The chemical problem at this site was a mixed surface: aromatic and aliphatic side chains lay beside charged groups and exposed backbone, spread over a helix, a loop and neighboring strands. A binder had to cover the greasy parts without stranding the polar ones. The target was a pyridoxamine 5'-phosphate oxidase N-terminal domain-containing protein from Desulfobacterales, and the binder was an antibody Fv.

Target sequence: MFLISHQLKDFISQIKPAMVATADKTGRPNVSPKGSLRVLDEHHLLFADLRSPITTNNLKENPYLSMIGFDPATRTGWRIWGKAVEITDSGGLYDRLRDEYAAKGKVNYAIKVLVEKGMIF

Starting Fv: VH: QVQLVQSGAEVKKPGSSVKVSCKASGGSISDNPVSWVRQAPGQGLEWMGWIYLGYDRTNYAQKFQGRVIITADESSNTAYMELNSLKSEDTAVYYCAKLRLIPLGTDPLVGSYVMDIWGQGTMVTVSS VL: DIVLTQTPLSLPVSLGDQASISCRSSQSLVFSDGDNLLHWYLQKPGQSPKLLIYKASNRASGVPDRFSGSGSGTDFTLKISRVEAEDLGVYFCSQPGVLLRYTFGAGTKLELK

Predicted structure:
């Protein structure tokens, strides 16, 4: 099981937004920015779906995703590969995101990601 | 060839501010990050922050956040570091350093930076 | 932040000796292409630091081949095959942090016995 190092956590937390890649079951890709991404624990990330119906619909039928963050000034970034393991509209994780983003709009889902591989560059 | 020349030594009282200059010649102050590093007498090196004028970006070490202001002026080809609310613990030699990109892998857009060209240092003494 | 621990802090030598300086990182410094982002600087007495080794093992321009860097992951070594008087000074290891928030080791002073 992949462990998110302290350094990778710092890169993910400080280099925003994350660009999240998903695909439907036929492999048609989608990429969208996620400003809500955070490291949840040593194996998981969490982000909110506010206006990302393609991302969420893809993950419901194909849970695999990839993410990248890149800072062009410092020429460094991070990448992860993983899968959505929870897509929920209730419960503690959802409630926290809903409350955090209440001023920005309706949170449709909390999406928990198991990280399978990650690197910094 | 690029050179960085810093302003002269300063003696300051606690609670005051200091502004150290770093003038580039033979190259631009704006085309790579310029970092500020200090060294207290007999001690190691401590990173304070950088400016990348070409991206209009700055970044500061947590320890100095709120006390340090790093700026640059492209027309004079000069970077500046201002440290406010000085304490005796701020007595140090202050260096500027121009970073140079070193490549990682085969993508020319991806890399990291080393502190390649250093200024001569500016001694700032804060009397208690 | 990543902590870099250098040993020894003081290394007394005679001219002509081999010298070895260690730098250990609290986290792996390996990036995606296998590069180790650990750099070495030398500060000679009364001078500014100068880049000596970058990416663990690459000598900077003008650095004599008696200097060599090695190691990967968390453990790194700088070796001098035959110390000359011009090699005396303080050696610092360094790594770029997130968004170039650099950290340095405490330094190793190479000095005459």
């Amino acid at each position: 099981m992949f462990l998110i190092s302290h350094q990778l956590k710092d890169f993910i937390s400080q280099i925003k937004p994350a660009m999240v890649a998903t695909a439907d079951k036929t492999g048609r890709p989608n990429v969208s920015p996620k400003g809500s991404l955070r490291v949840l624990d040593e194996h998981h990330l969490l982000f909110a779906d506010l206006r990302s119906p393609i991302t969420t619909n893809n993950l419901k039928e194909n849970p695999y995703l990839s993410m990248i963050g890149f800072d062009p000034a410092t020429r460094t970034g991070w990448r992860i590969w993983g899968k959505a393991v929870e897509i929920t509209d209730s419960g503690g994780l959802y409630d926290r995101l809903r409350d955090e983003y209440a001023a920005k709009g309706k949170v449709n889902y909390a999406i928990k990601v198991l990280v399978e591989k990650g690197m910094i560059f | 060839q690029v050179q960085l020349v810093q302003s002269g030594a300063e003696v300051k009282k606690p609670g005051s501010s200091v502004k150290v200059s770093c003038k580039a010649s033979g190259g631009s102050i704006s085309d790579n990050p310029v970092s500020w590093v200090r060294q207290a007498p007999g001690q190691g090196l401590e990173w304070m922050g950088w400016i990348y004028l070409g991206y209009d970006r700055t970044n500061y070490a947590q320890k100095f956040q709120g006390r340090v202001i790093i700026t640059a002026d492209e027309s004079s080809n000069t970077a500046y570091m201002e440290l406010n609310s000085l304490k005796s613990e701020d007595t140090a030699v202050y260096y500027c350093a121009k970073l140079r990109l070193i490549p990682l892998g085969t993508d020319p857009l991806v890399g990291s930076y080393v502190m390649d060209i250093w200024g001569q240092g500016t001694m700032v003494t804060v009397s208690s | 932040d990543i902590v870099l621990t250098q040993t020894p802090l003081s290394l007394p030598v005679s001219l002509g000796d081999q010298a070895s300086i260690s730098c250990r990182s609290s986290q792996s410094l390996v990036f995606s292409d296998g590069d180790n982002l650990l750099h070495w600087y030398l500060q000679k007495p009364g001078q500014s630091p100068k880049l000596l080794i970058y990416k663990a093992s690459n000598r900077a321009s003008g650095v004599p081949d008696r200097f060599s860097g090695s190691g990967s992951g968390t453990d790194f070594t700088l070796k001098i095959s035959r110390v000359e008087a011009e090699d005396l000074g303080v050696y610092f290891c360094s790594q770029p942090g997130v968004l170039l928030r650099y950290t340095f080791g405490a330094g190793t002073k190479l000095e005459l016995k």

Numbering runs sequentially along each chain rather than following an antibody scheme. All structures and binding effects here were computed, and only experiments could confirm them. Each round was compared with the reference, meaning the best design up to that point.

## Round 1: light-chain 97

Light-chain G97->S gave a predicted loss of affinity. This CDR-L3 glycine had only grazed target F11, and the variant could not be placed reliably. So faint a contact explained little, though the loop may have needed glycine's flexibility or small size.

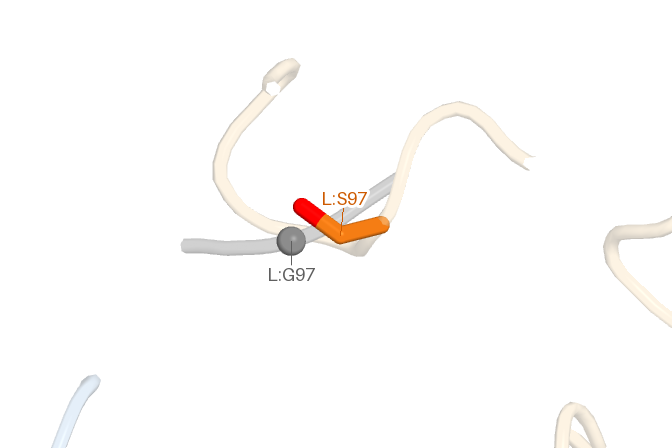
Light-chain G97->S, with the old side chain gray and the new one orange; target residues, blue in these close-ups, are too distant to appear here. Throughout, dashed lines are the polar contacts of just the one model drawn; the text goes by what most predictions agree on, which may be fewer bonds.

## Round 2: light-chain 99

Light-chain L99->K was expected to reduce affinity. The CDR-L3 leucine had nestled against target I15, D71 and T74, whereas lysine left the binding mode uncertain. Pairing with D71 might look attractive, but burying a charge beside I15 probably cost more than it returned.

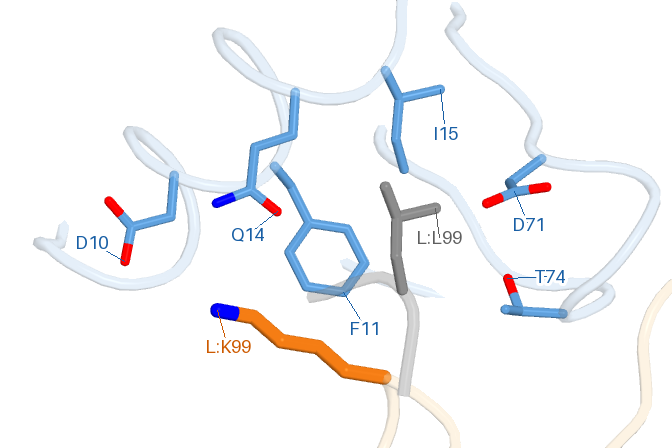
Light-chain L99->K beside target F11, I15, D71 and T74.

## Round 3: heavy-chain 55 and 110

Heavy-chain Y55->L and V110->K together produced a predicted loss. Y55 in CDR-H2 had covered target P72 and A73, and V110 in CDR-H3 had leaned on target F121. No dependable complex emerged. Either removing a ring or adding a charge at a nonpolar contact could have been responsible.

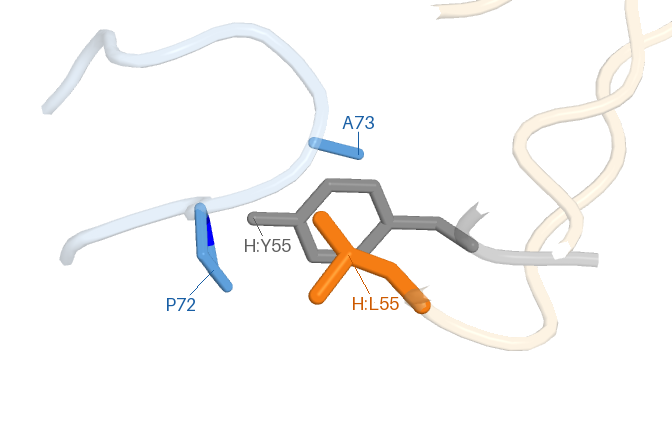
Heavy-chain Y55->L near target P72 and A73.

## Round 4: heavy-chain 109 and light-chain 99

Predicted affinity fell with heavy-chain L109->P plus light-chain L99->R. L109 in CDR-H3 had just brushed target F70 and R75, and the variant's placement was unresolved. Arginine echoed the earlier lysine by bringing charge toward target I15, but proline could also have distorted CDR-H3.

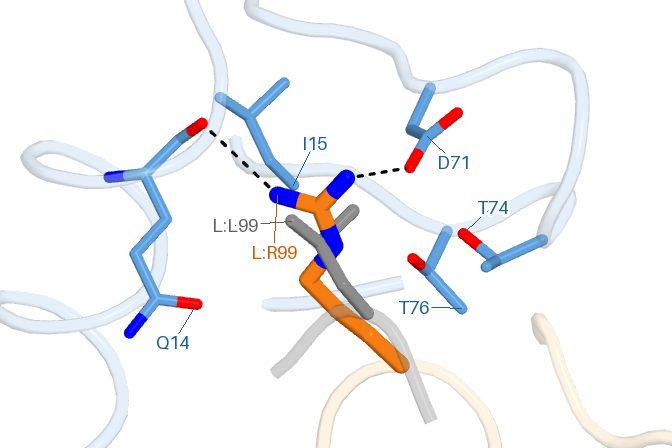
Light-chain L99->R among target Q14, I15, D71 and T74.

## Round 5: light-chain 96 and 97

Light-chain P96->L with G97->D was expected to weaken binding. P96 had made no lasting target contact and G97 only a marginal one, yet the pair left no trustworthy arrangement. A disturbed CDR-L3 shape was plausible, although the mutations could not be judged separately.

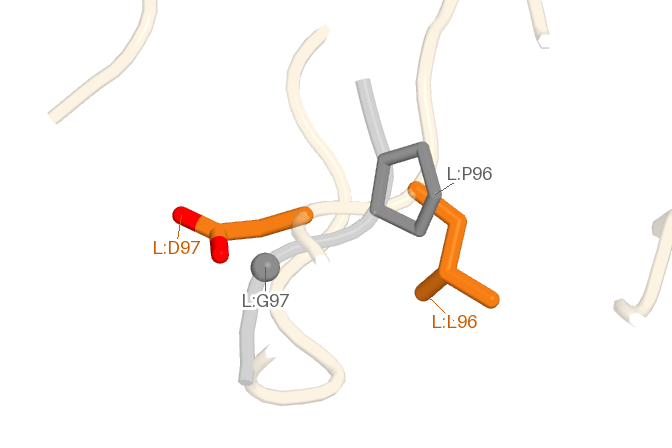
Light-chain P96->L and G97->D, with no target residue near enough to draw.

## Round 6: heavy-chain 110

Heavy-chain V110->A brought a predicted gain and became the reference. Alanine kept valine's contact with target F121, while light-chain framework residue I2 lost its contact with target Q7. The contacts did not explain the gain; perhaps a methyl group fitted beside the ring more easily than a branched side chain.

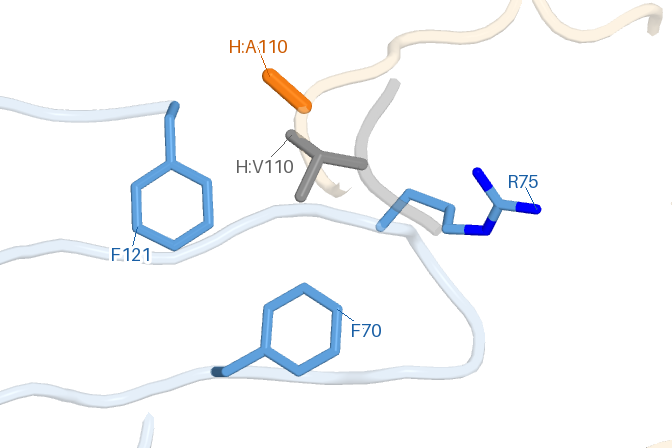
Heavy-chain V110->A beside target F70, R75 and F121.

## Round 7: light-chain 30 and 31

Light-chain V30->E and F31->Y were together expected to enhance affinity, and both were carried forward. In CDR-L1, glutamate skimmed target I120 as valine had, and tyrosine retained phenylalanine's contacts with target F11, I120 and F121. The pair added polarity while preserving a ring against that hydrophobic cluster, but neither mutation could be credited alone.

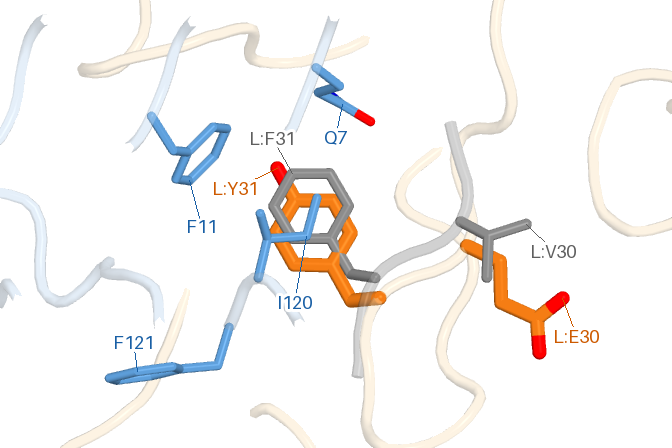
Light-chain V30->E and F31->Y near target Q7, F11, I120 and F121.

## Round 8: light-chain 32

A predicted gain followed light-chain S32->A, which joined the reference. Both residues touched target M119 and made a backbone-to-backbone hydrogen bond with target I120. Serine's additional hydrogen bond to the I120 backbone disappeared. That bond was apparently dispensable, possibly because a methyl suited these greasy neighbors and avoided the cost of stripping water from a hydroxyl.

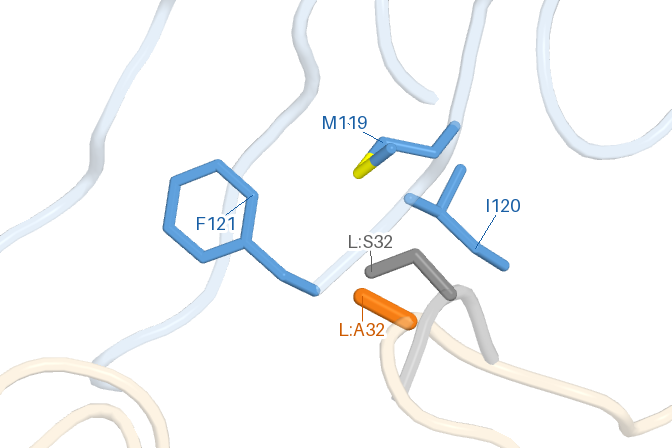
Light-chain S32->A alongside target M119, I120 and F121.

## Round 9: heavy-chain 50 and light-chain 31

Heavy-chain W50->Q combined with light-chain Y31->L caused a large predicted loss. W50 in CDR-H2 had rested against target T74, and Y31 had spanned target F11, I120 and F121. With both rings gone, the Fv could not be positioned with confidence. This round alone could not apportion the damage.

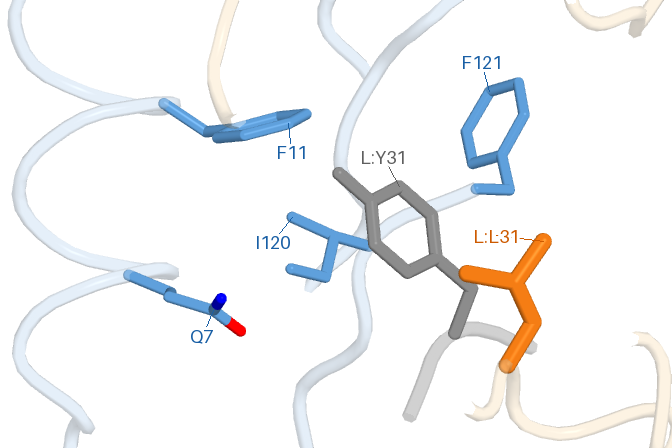
Light-chain Y31->L facing target F11, I120 and F121.

## Round 10: heavy-chain 57 and 111

Heavy-chain R57->K with G111->Y was expected to reduce affinity sharply. R57 in CDR-H2 had formed a salt bridge with target D71 and touched A73, while G111 in CDR-H3 had hydrogen-bonded backbone to backbone with target R75. The variant's geometry was uncertain. Lysine kept the charge but lacked arginine's broad guanidinium, and tyrosine might have crowded the close backbone approach.

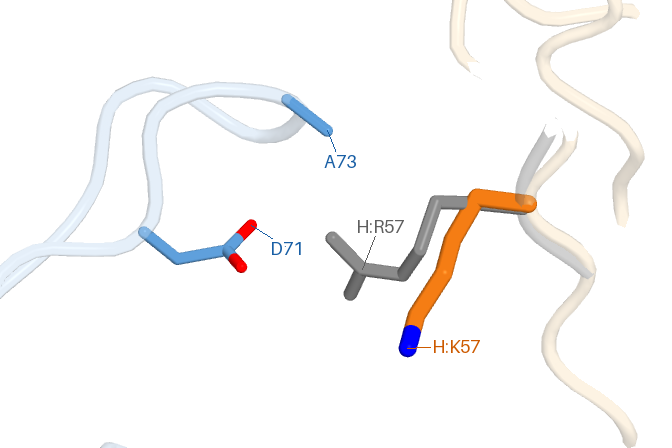
Heavy-chain R57->K near target D71 and A73, with the variant laid onto the earlier design's pose.

## Round 11: light-chain 31 and 98

Light-chain Y31->E and V98->P gave a steep predicted loss, with no reliable complex to inspect. V98 in CDR-L3 had lain against target helix residues D10, F11 and Q14. Proline could have bent that loop, while glutamate put a charge where the Y31 ring had met hydrophobic side chains.

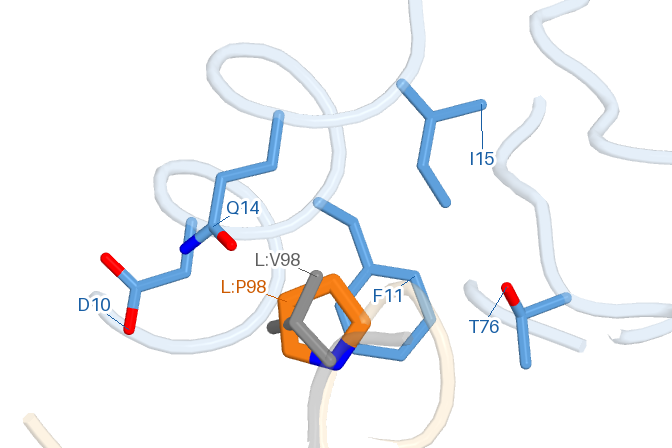
Light-chain V98->P beside target D10, F11 and Q14.

## Round 12: light-chain 99

Light-chain L99->Y was expected to reduce affinity greatly. The leucine contacts with target I15, D71 and T74 gave way to an unresolved binding mode. Taken with lysine and arginine, this suggested a snug space that suited a compact aliphatic group over longer, more polar ones.

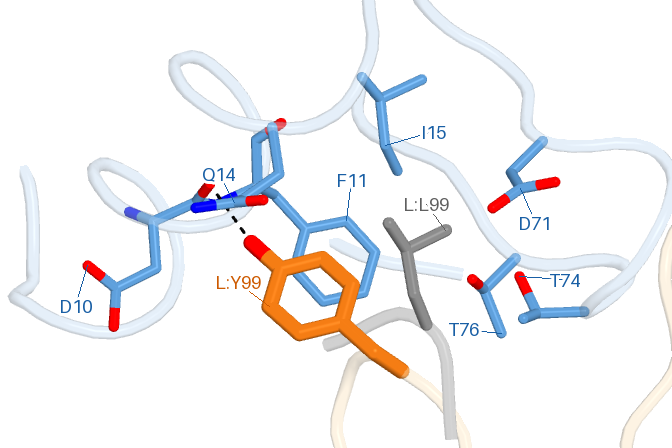
Light-chain L99->Y among target F11, Q14, I15, D71 and T74.

## Round 13: light-chain 31

Light-chain Y31->L on its own produced a large predicted loss. Leucine still reached target I120 but no longer F11 or F121, and neighboring light-chain A32 lost its backbone hydrogen bond with I120. Hydrophobicity alone seemed insufficient: the ring probably bridged the cluster and held CDR-L1 against the strand. This mutation could therefore have accounted for round 9, leaving the effect of heavy-chain W50->Q unknown.

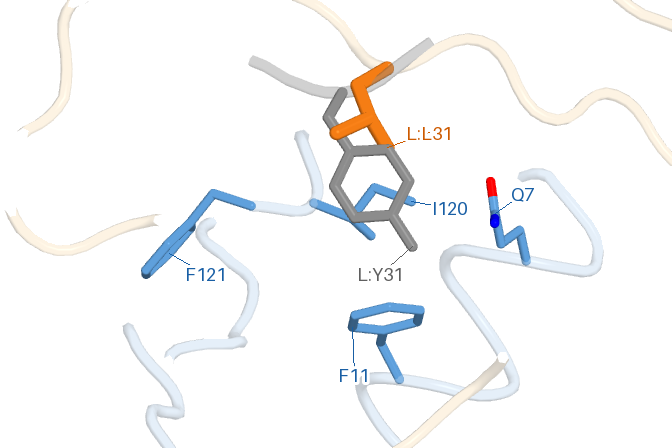
Light-chain Y31->L near target Q7, F11, I120 and F121.

## Round 14: heavy-chain 52 and 55

Heavy-chain Y52->R plus Y55->L lowered predicted affinity. Arginine exchanged Y52's packing against target A73 for a hydrogen bond to its backbone, while heavy-chain Y113 lost its own bond to that backbone. Leucine touched A73 but missed target P72. The new hydrogen bond thus appeared to be only a trade, accompanied by poorer coverage of the loop.

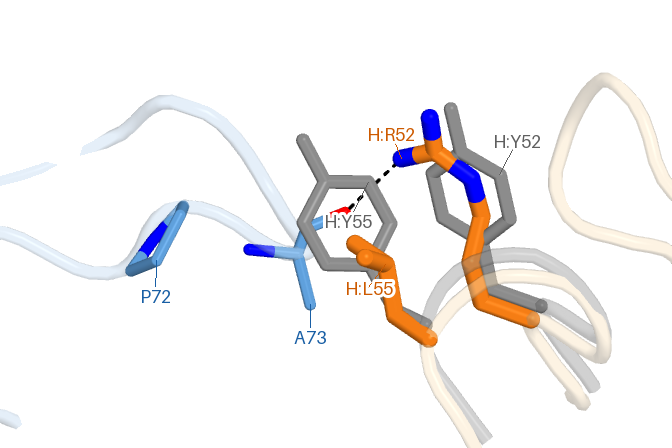
Heavy-chain Y52->R and Y55->L next to target P72 and A73.

## Round 15: heavy-chain 108 and 112

Heavy-chain P108->Q and S112->T were expected to enhance affinity, and both were kept. Position 108 retained its backbone hydrogen bond to target R75, and position 112 still made no persistent contact. However, heavy-chain L109 now settled against target F70. The benefit may have been indirect, through a reshaped CDR-H3, and belonged to the pair.

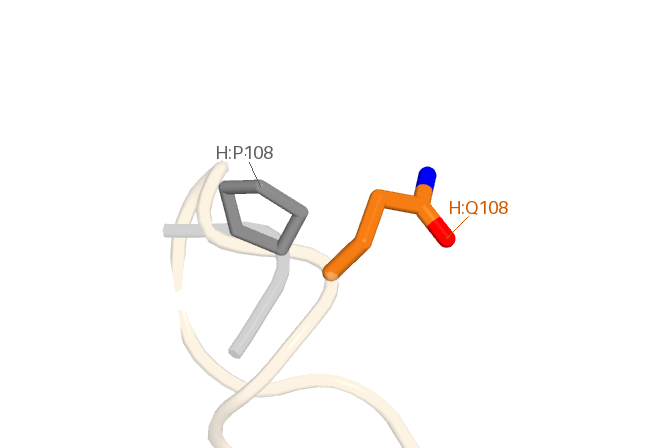
Heavy-chain P108->Q, with no target residue close enough to show.

## What the predictions favored

The round 15 design was the best overall, with a confidently modelled interface and a large predicted gain over the start. It carried heavy-chain P108->Q, V110->A and S112->T, plus light-chain V30->E, F31->Y and S32->A.

Final Fv: VH: QVQLVQSGAEVKKPGSSVKVSCKASGGSISDNPVSWVRQAPGQGLEWMGWIYLGYDRTNYAQKFQGRVIITADESSNTAYMELNSLKSEDTAVYYCAKLRLIPLGTDQLAGTYVMDIWGQGTMVTVSS VL: DIVLTQTPLSLPVSLGDQASISCRSSQSLEYADGDNLLHWYLQKPGQSPKLLIYKASNRASGVPDRFSGSGSGTDFTLKISRVEAEDLGVYFCSQPGVLLRYTFGAGTKLELK

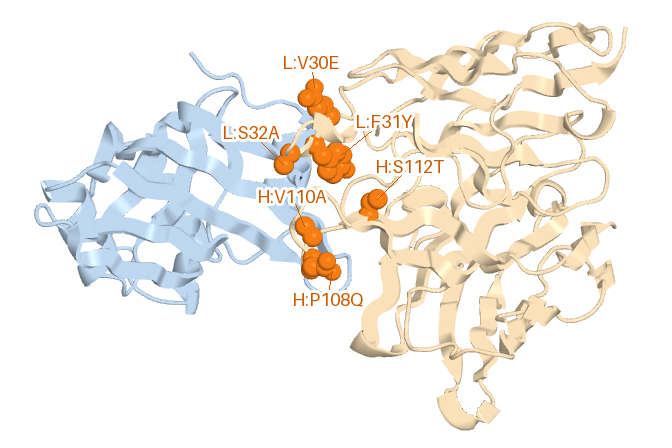
The final complex, with the target pale blue, the binder pale orange and side chains that differ from the start as orange spheres.

The predictions favored an aromatic ring at light-chain 31 across target F11, I120 and F121, with alanines at light-chain 32 and heavy-chain 110 beside F121. Light-chain 99 did best as leucine near target I15 and D71, next to V98 on the helix and a glycine at 97.

Around the target's P72 to T74 loop, the favored design kept heavy-chain W50, Y52, Y55 and Y113, along with R57 paired to target D71. CDR-H3 held target R75 through backbone hydrogen bonds, including one from G111. Support for these heavy-chain residues was less direct, since none was mutated alone.

The predictions argued against losing the light-chain 31 ring, putting charge or extra bulk at light-chain 99, or replacing light-chain G97. They favored modest adjustments that preserved the nonpolar contacts and the backbone pairing with target R75 and I120.